# Shaping an antibody interface against a SUI1 domain protein

A tyrosine sits in a loop just past the end of a helix, with acidic residues beside it and a run of hydrophobic ones after it. It is the landmark of the site studied here, on a SUI1 domain-containing protein from Heterotrichida.

Target sequence: MSFGNSIVDDLEETTNTTNYVHVRIQKRNKRKCLTLIEGMPTDIDLKKVLKYFKKAFSCNGTIVINPETEEKIIQLTGDNRKEVEKFLKEEYIVPENCVKVHGT

Starting antibody Fv: VH: EVQLVESGGGLVQPGGSLRLSCAASGFTFSKYNMNWVRQAPGKGLEWVSYIYPIFEYTYYADSVKGRFTISRDNAKNSLYLQMNSLRAEDTAVYYCARQLRYASGNVLEIYFDYWGQGTLVTVSS VL: DIVMTQSPLSLPVTPGEPASISCRSSQSLVNYGGQSALDWYLQKPGQSPQLLIYLASNRDSGVPDRFSGSGSGTDFTLKISRVEAEDVGVYYCMQNLIGSTFGQGTRLEIK

Modelled complex:
Amino acid sequence: MSFGNSIVDDLEETTNTTNYVHVRIQKRNKRKCLTLIEGMPTDIDLKKVLKYFKKAFSCNGTIVINPETEEKIIQLTGDNRKEVEKFLKEEYIVPENCVKVHGT
Amino acid sequence: EVQLVESGGGLVQPGGSLRLSCAASGFTFSKYNMNWVRQAPGKGLEWVSYIYPIFEYTYYADSVKGRFTISRDNAKNSLYLQMNSLRAEDTAVYYCARQLRYASGNVLEIYFDYWGQGTLVTVSS
Amino acid sequence: DIVMTQSPLSLPVTPGEPASISCRSSQSLVNYGGQSALDWYLQKPGQSPQLLIYLASNRDSGVPDRFSGSGSGTDFTLKISRVEAEDVGVYYCMQNLIGSTFGQGTRLEIK
């Protein structure tokens, strides 16, 4: 469903890449969108992160499961890509090069 | 210089409670993950719990889940471990450990770079 | 939880001879960046533990170059090229991928 960006697959990566945290927009209509966060580290409790995001970004959200991969995805109302990227990098959740922000 | 000083250990009966403290100095406490690690007499090291500095994310070893609560007060440069429902197997020296967590490029560095001297908890009837 | 298994658990060594300690994890320790999240610590008698090696093979500042770490994924080795009397203590591997888990420890003693 969330056919995220396959840029990682398309770019024919020349380095030994591993997991990425993907931060995407999914438009619901012309004016509304969701921020989708995929691939968060397994050592992080996503419910606690979601609670923090809702408070810090003044948004709503939920955790959904990709039915094909069983991966948990954080879903936030609105475009929160910059705020999420800042959190991941400043809190050292993953290496800088392991954060991919998609879209405009 | 970095210093970590544990306190609050002592003798306690099974089923009792105890609160450990770790006073930190010589670094920006609010920037570091903090950990508790314990060592039963004559035994090896056992990681107990960690806590992130800002959003207070916590994680626990299975052996202490539901009984122990890690917390911190960044304004007081202090780390805490609330231990409830204590058992004889919780008898140990409890160390406070600073965890470097740093990321640059595609490298994520995580390790315990400074340790306190420990505080002894004895759970005995 | 990730299980960390060390061998040997007791290692008597003649000074000047090499020593080797093995550590095996129950699952891969490769992190997001492609590094193995595996540390080695030494606890000398009566002291708190101290870091020797991080990310499987990087020596901490001030650690003599006779200590080296190797391995990746699930199998790791700490080697001491020439054991000295000051190297006596208990060596622990520890995973840092999901929480932290120590191995049982390897007690290095001088024969």

All structures here are computed models, and all binding outcomes are predictions drawn from them, not measurements. HC and LC mark the antibody's heavy and light chains, each numbered sequentially. Residues without either label belong to the target.

At the start, CDR-H3 gathers around that tyrosine, Tyr92, and follows the loop to Asn97. CDR-H2 meets the helices and the loop around Ile44, while CDR-L1 reaches a patch including Tyr20, Pro41 and Val94. Each round is compared with the current lead, initially the starting design.

## CDR-H3 and the Tyr92 loop

Problem: What does removing a hydroxyl with HC Y102F do?

Solution: Predicted affinity holds level, and the lead stays. Phenylalanine rests against Tyr92 as tyrosine does, suggesting that the hydroxyl adds little to this contact.

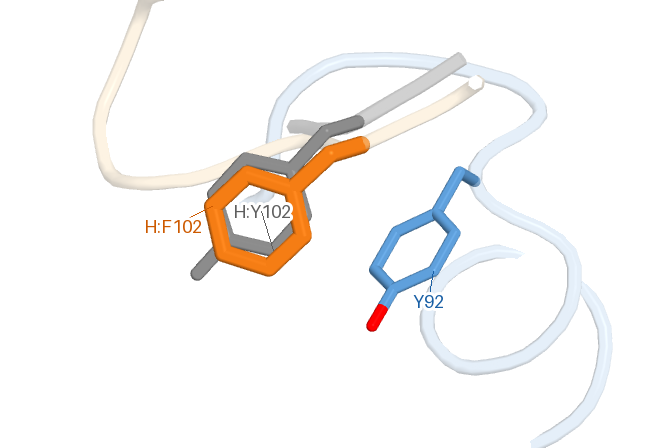
HC Y102F beside Tyr92, with the old side chain in gray, the new one in orange and the target in blue. Throughout, dashed lines are the polar contacts of just the one model drawn; the text follows the consensus of the predictions, so the two can differ.

Problem: What happens when HC G105K gives a glycine position a long, positive side chain?

Solution: The variant scores level with the lead and is set aside. Either residue pairs its backbone with those of Glu96 and Asn97, an interaction that needs no side chain. HC Ser104 gains a backbone hydrogen bond with Glu96, while LC Tyr32 loses contact with Pro95.

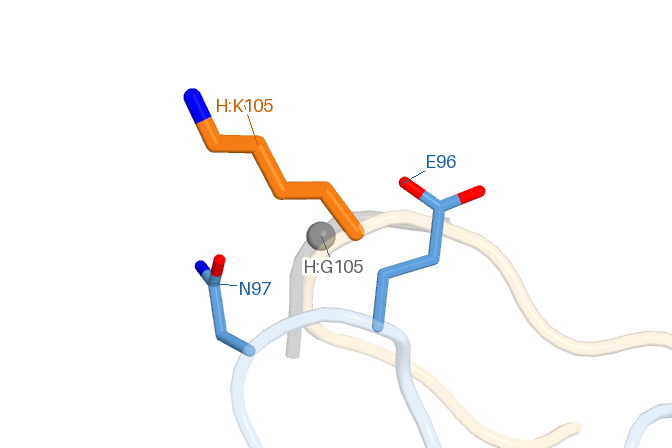
HC G105K next to Glu96 and Asn97.

## CDR-L1, CDR-H2 and the flanks of the site

Problem: How does HC Y102L + LC G33F fare, removing one ring and adding another?

Solution: It is expected to be a weaker binder and is dropped. In the lead, HC Tyr102 lies against Tyr92, and LC Gly33 just grazes Pro95 and Cys98. The variant cannot be placed reliably on the target. Lost aromatic contact and crowding are both plausible, but neither edit is tested alone.

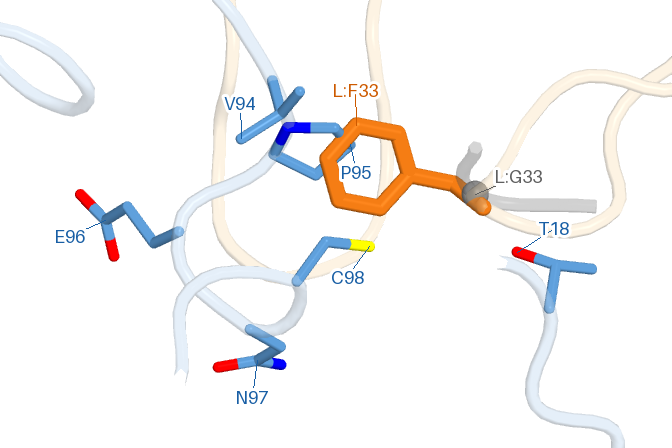
LC G33F overlaid on the lead's pose, near Thr18 and the stretch from Val94 to Cys98.

Problem: What follows when LC Y32F takes the hydroxyl off the CDR-L1 tyrosine?

Solution: Predicted affinity rises, and this becomes the current lead. The hydrogen bond to the Gly39 backbone and the Pro95 contact disappear. The ring keeps Asn19, Tyr20, Pro41, Val94 and Cys98 as neighbors and adds Val21, while the residue's backbone bonds to Asn19. A plain ring may settle more comfortably into this largely nonpolar patch.

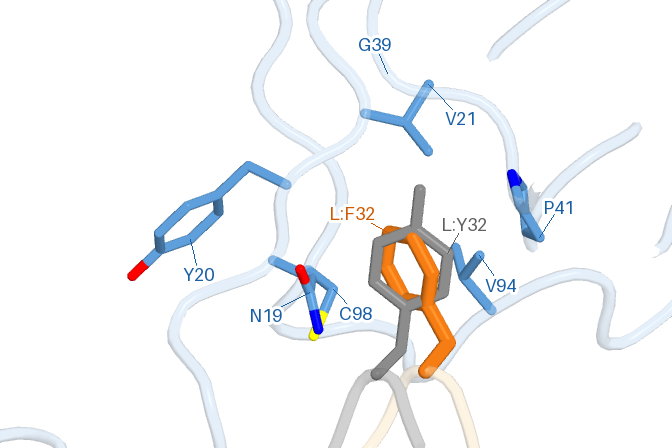
LC Y32F among Asn19, Tyr20, Val21, Gly39, Pro41, Val94 and Cys98.

Problem: What comes of exchanging a CDR-H2 ring for an amide with HC Y57Q?

Solution: Predicted affinity rises sharply, and the edit is carried forward. Tyrosine bonds to the Asp45 backbone and leans on Asp45 and Lys48. Glutamine bonds to the backbones of Asp43 and Asp45 and lies along Ile44 and Asp45. Its slim, flexible amide probably suits the exposed backbone of this loop. Nearby, HC Ile54 gains contact with target Tyr52, and HC Phe55 with Lys48 and Ile93.

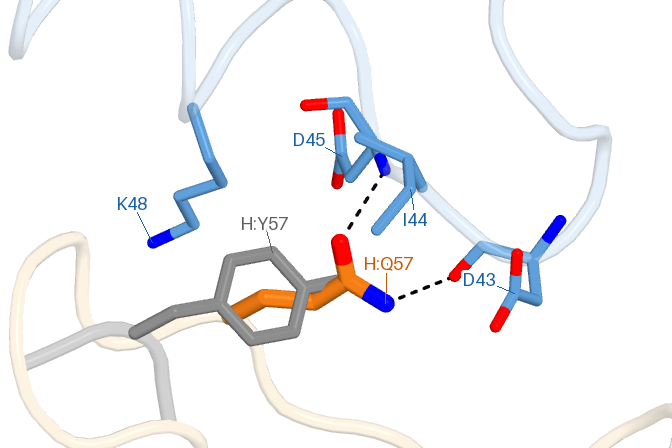
HC Y57Q with Asp43, Ile44, Asp45 and Lys48.

## The heavy chain from Glu91 to Asn97

Problem: Does placing a ring near the tip of CDR-H3 with HC G105H make a difference?

Solution: Predicted binding is essentially unchanged, so the lead remains. Histidine keeps glycine's backbone pairing with Glu96 and Asn97 and rests against Asn97, but HC Asn106 loses its hydrogen bond to that residue. Again, the backbone appears to matter more than the side chain.

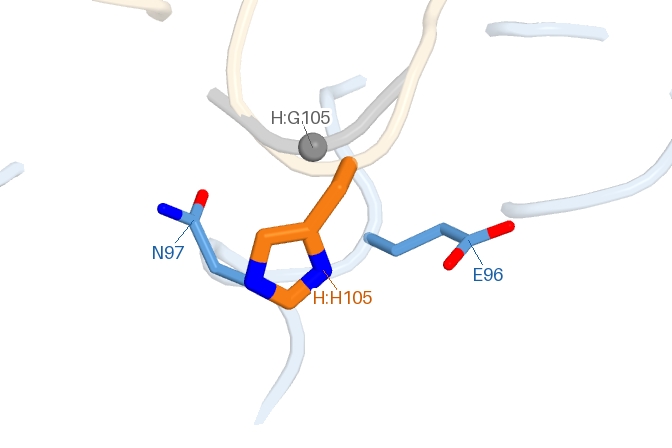
HC G105H beside Glu96 and Asn97.

Problem: What is the effect of introducing two aliphatic side chains with HC R101L + LC G33V?

Solution: The pair scores far below the lead and is discarded. In the lead, HC Arg101 forms a salt bridge with Asp43 and lies against Tyr92 and Ile93, bonding to their backbones. Leucine's side chain can make none of those polar links, and valine may crowd Pro95, which LC Gly33 only brushes. No dependable model of the complex emerges, and either edit could be responsible.

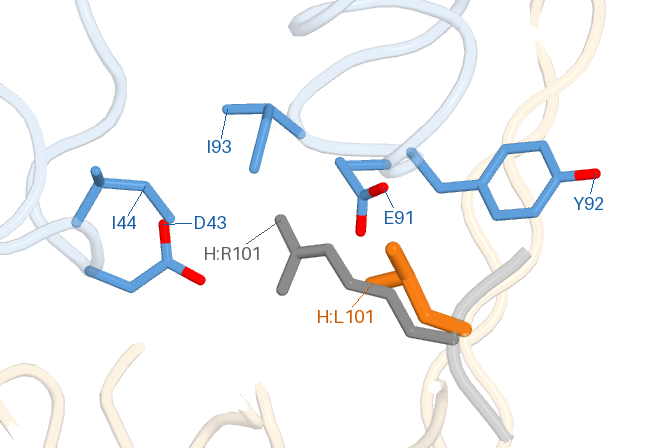
HC R101L overlaid on the lead's pose, with Asp43, Ile44, Glu91, Tyr92 and Ile93.

Problem: How does the interface respond to a negative charge from HC L108D?

Solution: Predicted affinity falls steeply, and leucine stays. Aspartate still meets Pro95, but a carboxylate is probably a poor substitute for leucine against that nonpolar ring. The salt bridge from HC Arg101 to Asp43 also goes, as do the contacts of HC Tyr102 with Tyr92 and HC Asn106 with Asn97.

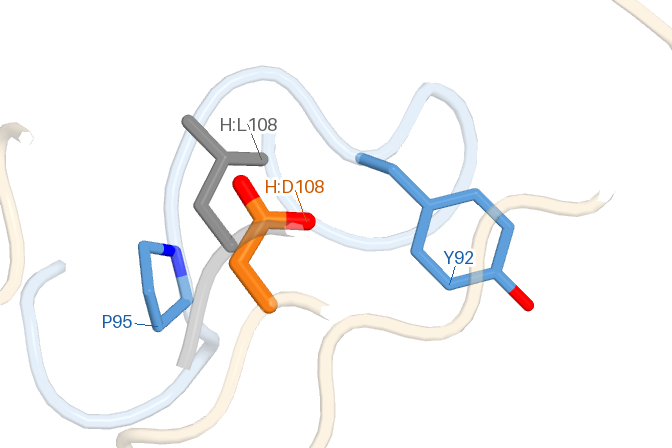
HC L108D near Tyr92 and Pro95.

Problem: What about a small, uncharged residue there, HC L108S?

Solution: This too is predicted to weaken binding greatly and is not kept. Serine hardly reaches Pro95, the pose shifts, and HC Arg101 lets go of Asp43 and Ile93. Charge alone therefore cannot explain both rounds. Leucine's hydrophobic bulk seems to seat CDR-H3 for its other contacts.

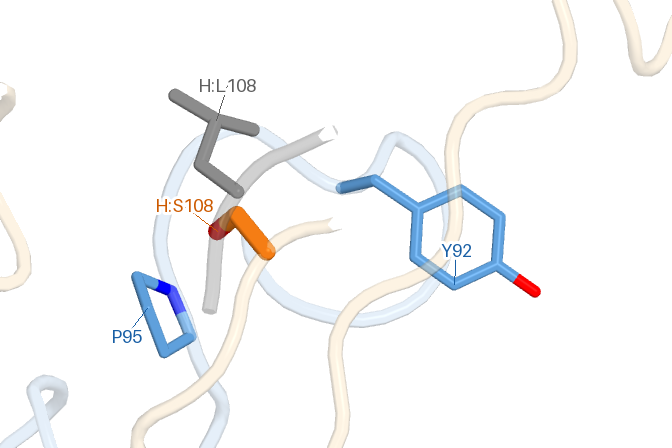
HC L108S near Tyr92 and Pro95.

Problem: What happens when HC P53R + HC G105K adds a positive charge to each of two loops?

Solution: The pair is predicted to strengthen binding, and both edits enter the lead. HC Pro53 has no stable target contact, whereas arginine forms a salt bridge with Glu91 and bonds to its backbone. HC Lys105 keeps the backbone pairing with Glu96 and Asn97 and lies against Asn97. Since the lysine alone changes little in an earlier round, the polar link to Glu91 is the likelier cause, though that comparison involves a different lead.

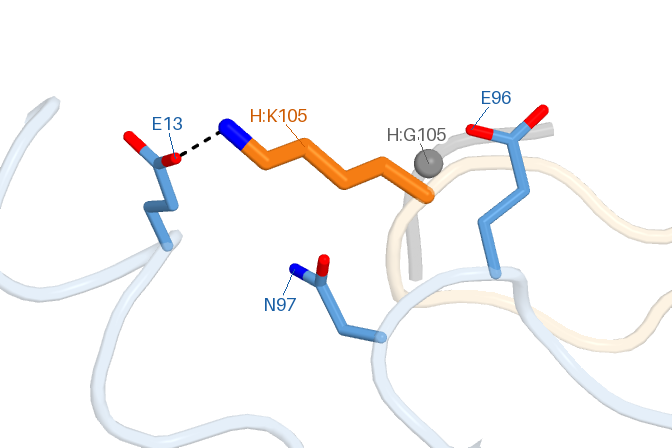
HC G105K with Glu13, Glu96 and Asn97.

Problem: What does a proline late in CDR-H3, HC I110P, do?

Solution: The variant is expected to be a much weaker binder and is rejected. Isoleucine only skims Asp43 and proline makes no lasting contact, so direct contacts explain little. Proline may distort the loop, which would fit the losses elsewhere: HC Ser104 and HC Lys105 give up backbone bonds to Glu96 and Asn97, respectively, and HC Arg101 no longer rests on Ile93.

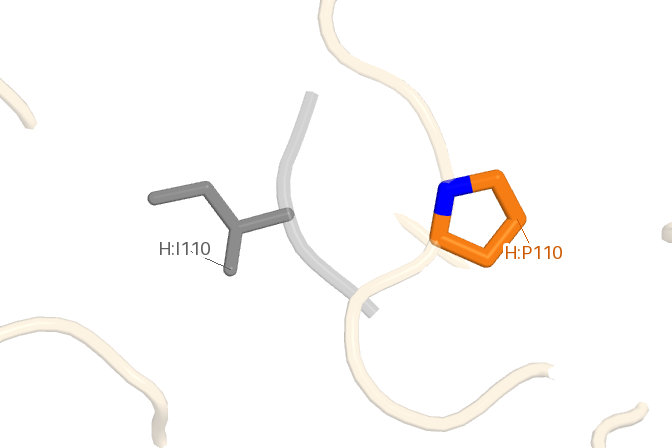
HC I110P, with the lead overlaid on the variant's pose and no target residue near enough to show.

## The Asp45 loop and the Tyr20 patch

Problem: How does CDR-H2 fare with the two rings of HC R53H + HC Q57Y?

Solution: Predicted affinity falls a long way, and the lead stands. Histidine bonds to Glu91 without the salt bridge. Tyrosine leans on Lys48, giving up glutamine's bonds to the Asp43 and Asp45 backbones. The earlier gain from HC Y57Q points toward this reversal as the cause, although this round cannot separate the edits.

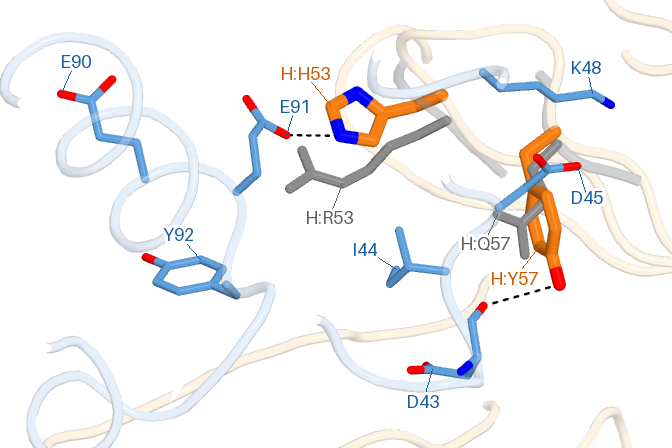
HC R53H + HC Q57Y with Asp43, Ile44, Asp45, Lys48 and Glu91.

Problem: What results from enlarging the CDR-L1 ring with LC F32W?

Solution: It scores below the lead, so phenylalanine is retained. Tryptophan touches the same target residues, but the backbone hydrogen bond to Asn19 is missing. The larger ring may hold the loop in a less favorable position.

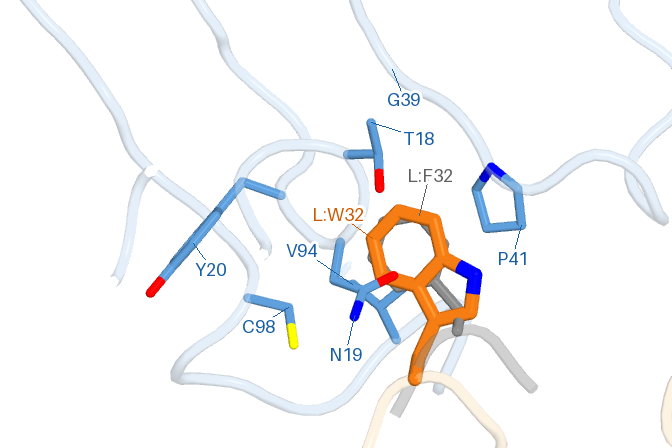
LC F32W among Asn19, Tyr20, Pro41, Val94 and Cys98.

Problem: What if LC F32D puts a short, acidic side chain there?

Solution: A much weaker binder is expected, and the edit is dropped. The modeled complex is too uncertain to supply new contacts. Presumably aspartate cannot replace the ring's cover of Tyr20, Val21, Pro41 and Val94, and burying its charge there would be costly.

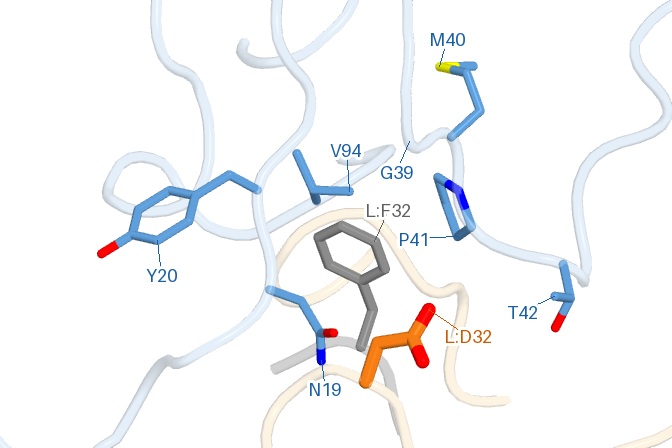
LC F32D overlaid on the lead's pose, near Asn19, Tyr20, Pro41 and Val94.

## Around Asn97 and the helices

Problem: What does shortening two side chains with HC N106S + LC I98V do?

Solution: Predicted affinity hardly moves, and the lead is unchanged. Serine loses asparagine's hydrogen bond to Asn97, while valine loses isoleucine's faint touch on Thr42. The HC Lys105 backbone gains a bond to Asn97, which may compensate.

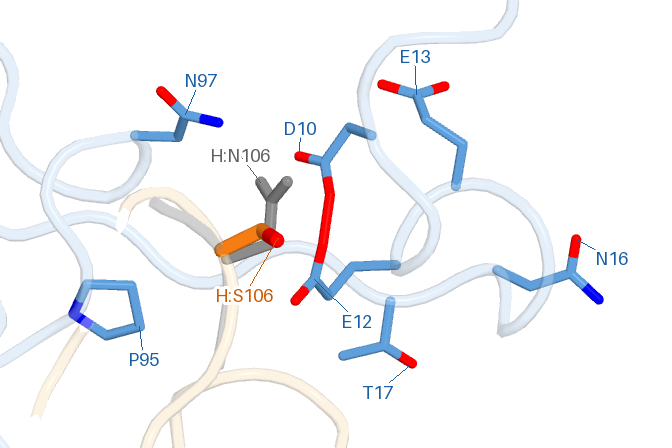
HC N106S with Pro95, Asn97 and N-terminal target residues including Glu13 and Asn16.

Problem: Where does HC R53H + HC F55L leave the design?

Solution: It scores about even with the lead and is not adopted. Histidine offers Glu91 a hydrogen bond in place of the salt bridge. Leucine keeps phenylalanine's contacts with Lys48 and Val49 and trades Phe87 for target Tyr52. HC Glu56 also gains a salt bridge with Lys51, so gains may be masking losses.

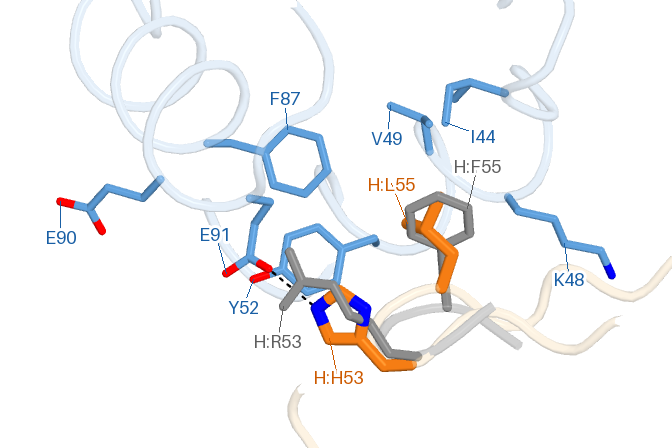
HC R53H + HC F55L near target Lys48, Val49, Tyr52, Phe87 and Glu91.

Problem: And if the histidine comes with the removal of an acid, as HC R53H + HC E109I?

Solution: Predicted binding stays much the same, and the lead is kept. Neither residue at HC position 109 engages the target consistently, and histidine again bonds to Glu91. The salt bridge thus looks dispensable, which further implicates the tyrosine in the result for HC R53H + HC Q57Y.

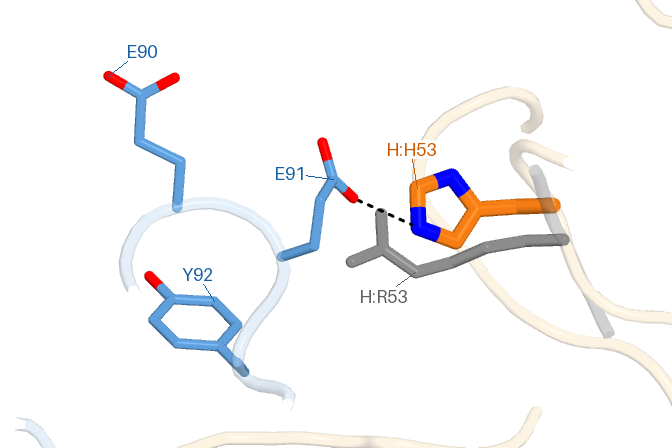
HC R53H beside Glu90, Glu91 and Tyr92.

Problem: What follows from the similarly sized replacements HC I54L + HC V107T?

Solution: Predicted affinity is steady, and neither edit is carried forward. Leucine meets Phe87 and Glu91 as isoleucine does, and threonine, like valine, only grazes Pro95. Both positions appear to tolerate these modest changes.

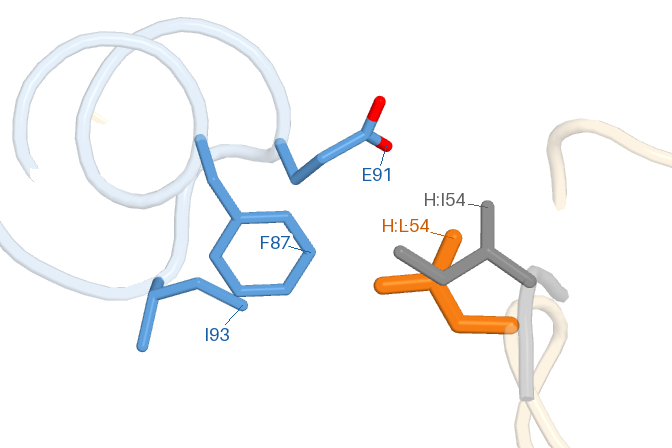
HC I54L with Phe87, Glu91 and Ile93.

## The whole interface

The best design overall carries HC P53R + HC Y57Q + HC G105K + LC Y32F and is expected to be a much stronger binder than the start. Its interface is modeled with confidence.

Final sequence: VH: EVQLVESGGGLVQPGGSLRLSCAASGFTFSKYNMNWVRQAPGKGLEWVSYIYRIFEQTYYADSVKGRFTISRDNAKNSLYLQMNSLRAEDTAVYYCARQLRYASKNVLEIYFDYWGQGTLVTVSS VL: DIVMTQSPLSLPVTPGEPASISCRSSQSLVNFGGQSALDWYLQKPGQSPQLLIYLASNRDSGVPDRFSGSGSGTDFTLKISRVEAEDVGVYYCMQNLIGSTFGQGTRLEIK

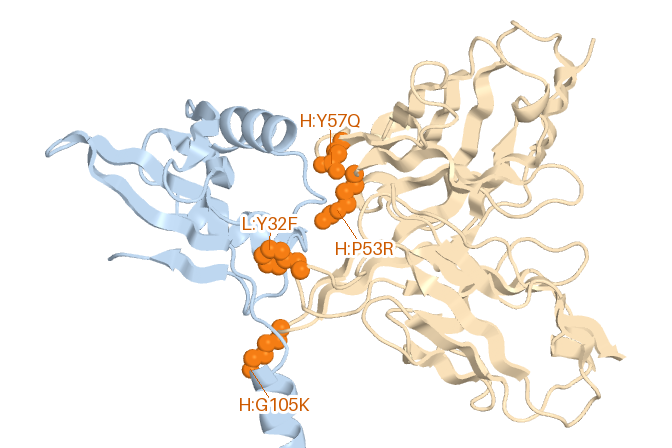
The final complex, with the target in pale blue, the antibody in pale orange and the side chains that differ from the start as orange spheres.

On the flanks, the predictions favor glutamine at HC 57, bonding to the Asp43 and Asp45 backbones, and phenylalanine at LC 32, against the patch around Tyr20, Pro41 and Val94. They also lean toward a hydrogen-bonding partner for Glu91 at HC 53, with hydrophobic residues at HC 54 and HC 55 facing the helices.

In the center, they favor leucine at HC 108 against Pro95 and a CDR-H3 backbone able to pair with Glu96 and Asn97, where glycine, lysine and histidine all serve at HC 105. Arginine at HC 101 and an aromatic ring at HC 102 look worth keeping around Tyr92, as does glycine at LC 33, although the evidence against losing them comes only from paired edits.

The predictions disfavor small polar or acidic residues at HC 108, proline at HC 110, tyrosine at HC 57, and an acid or an oversized ring at LC 32.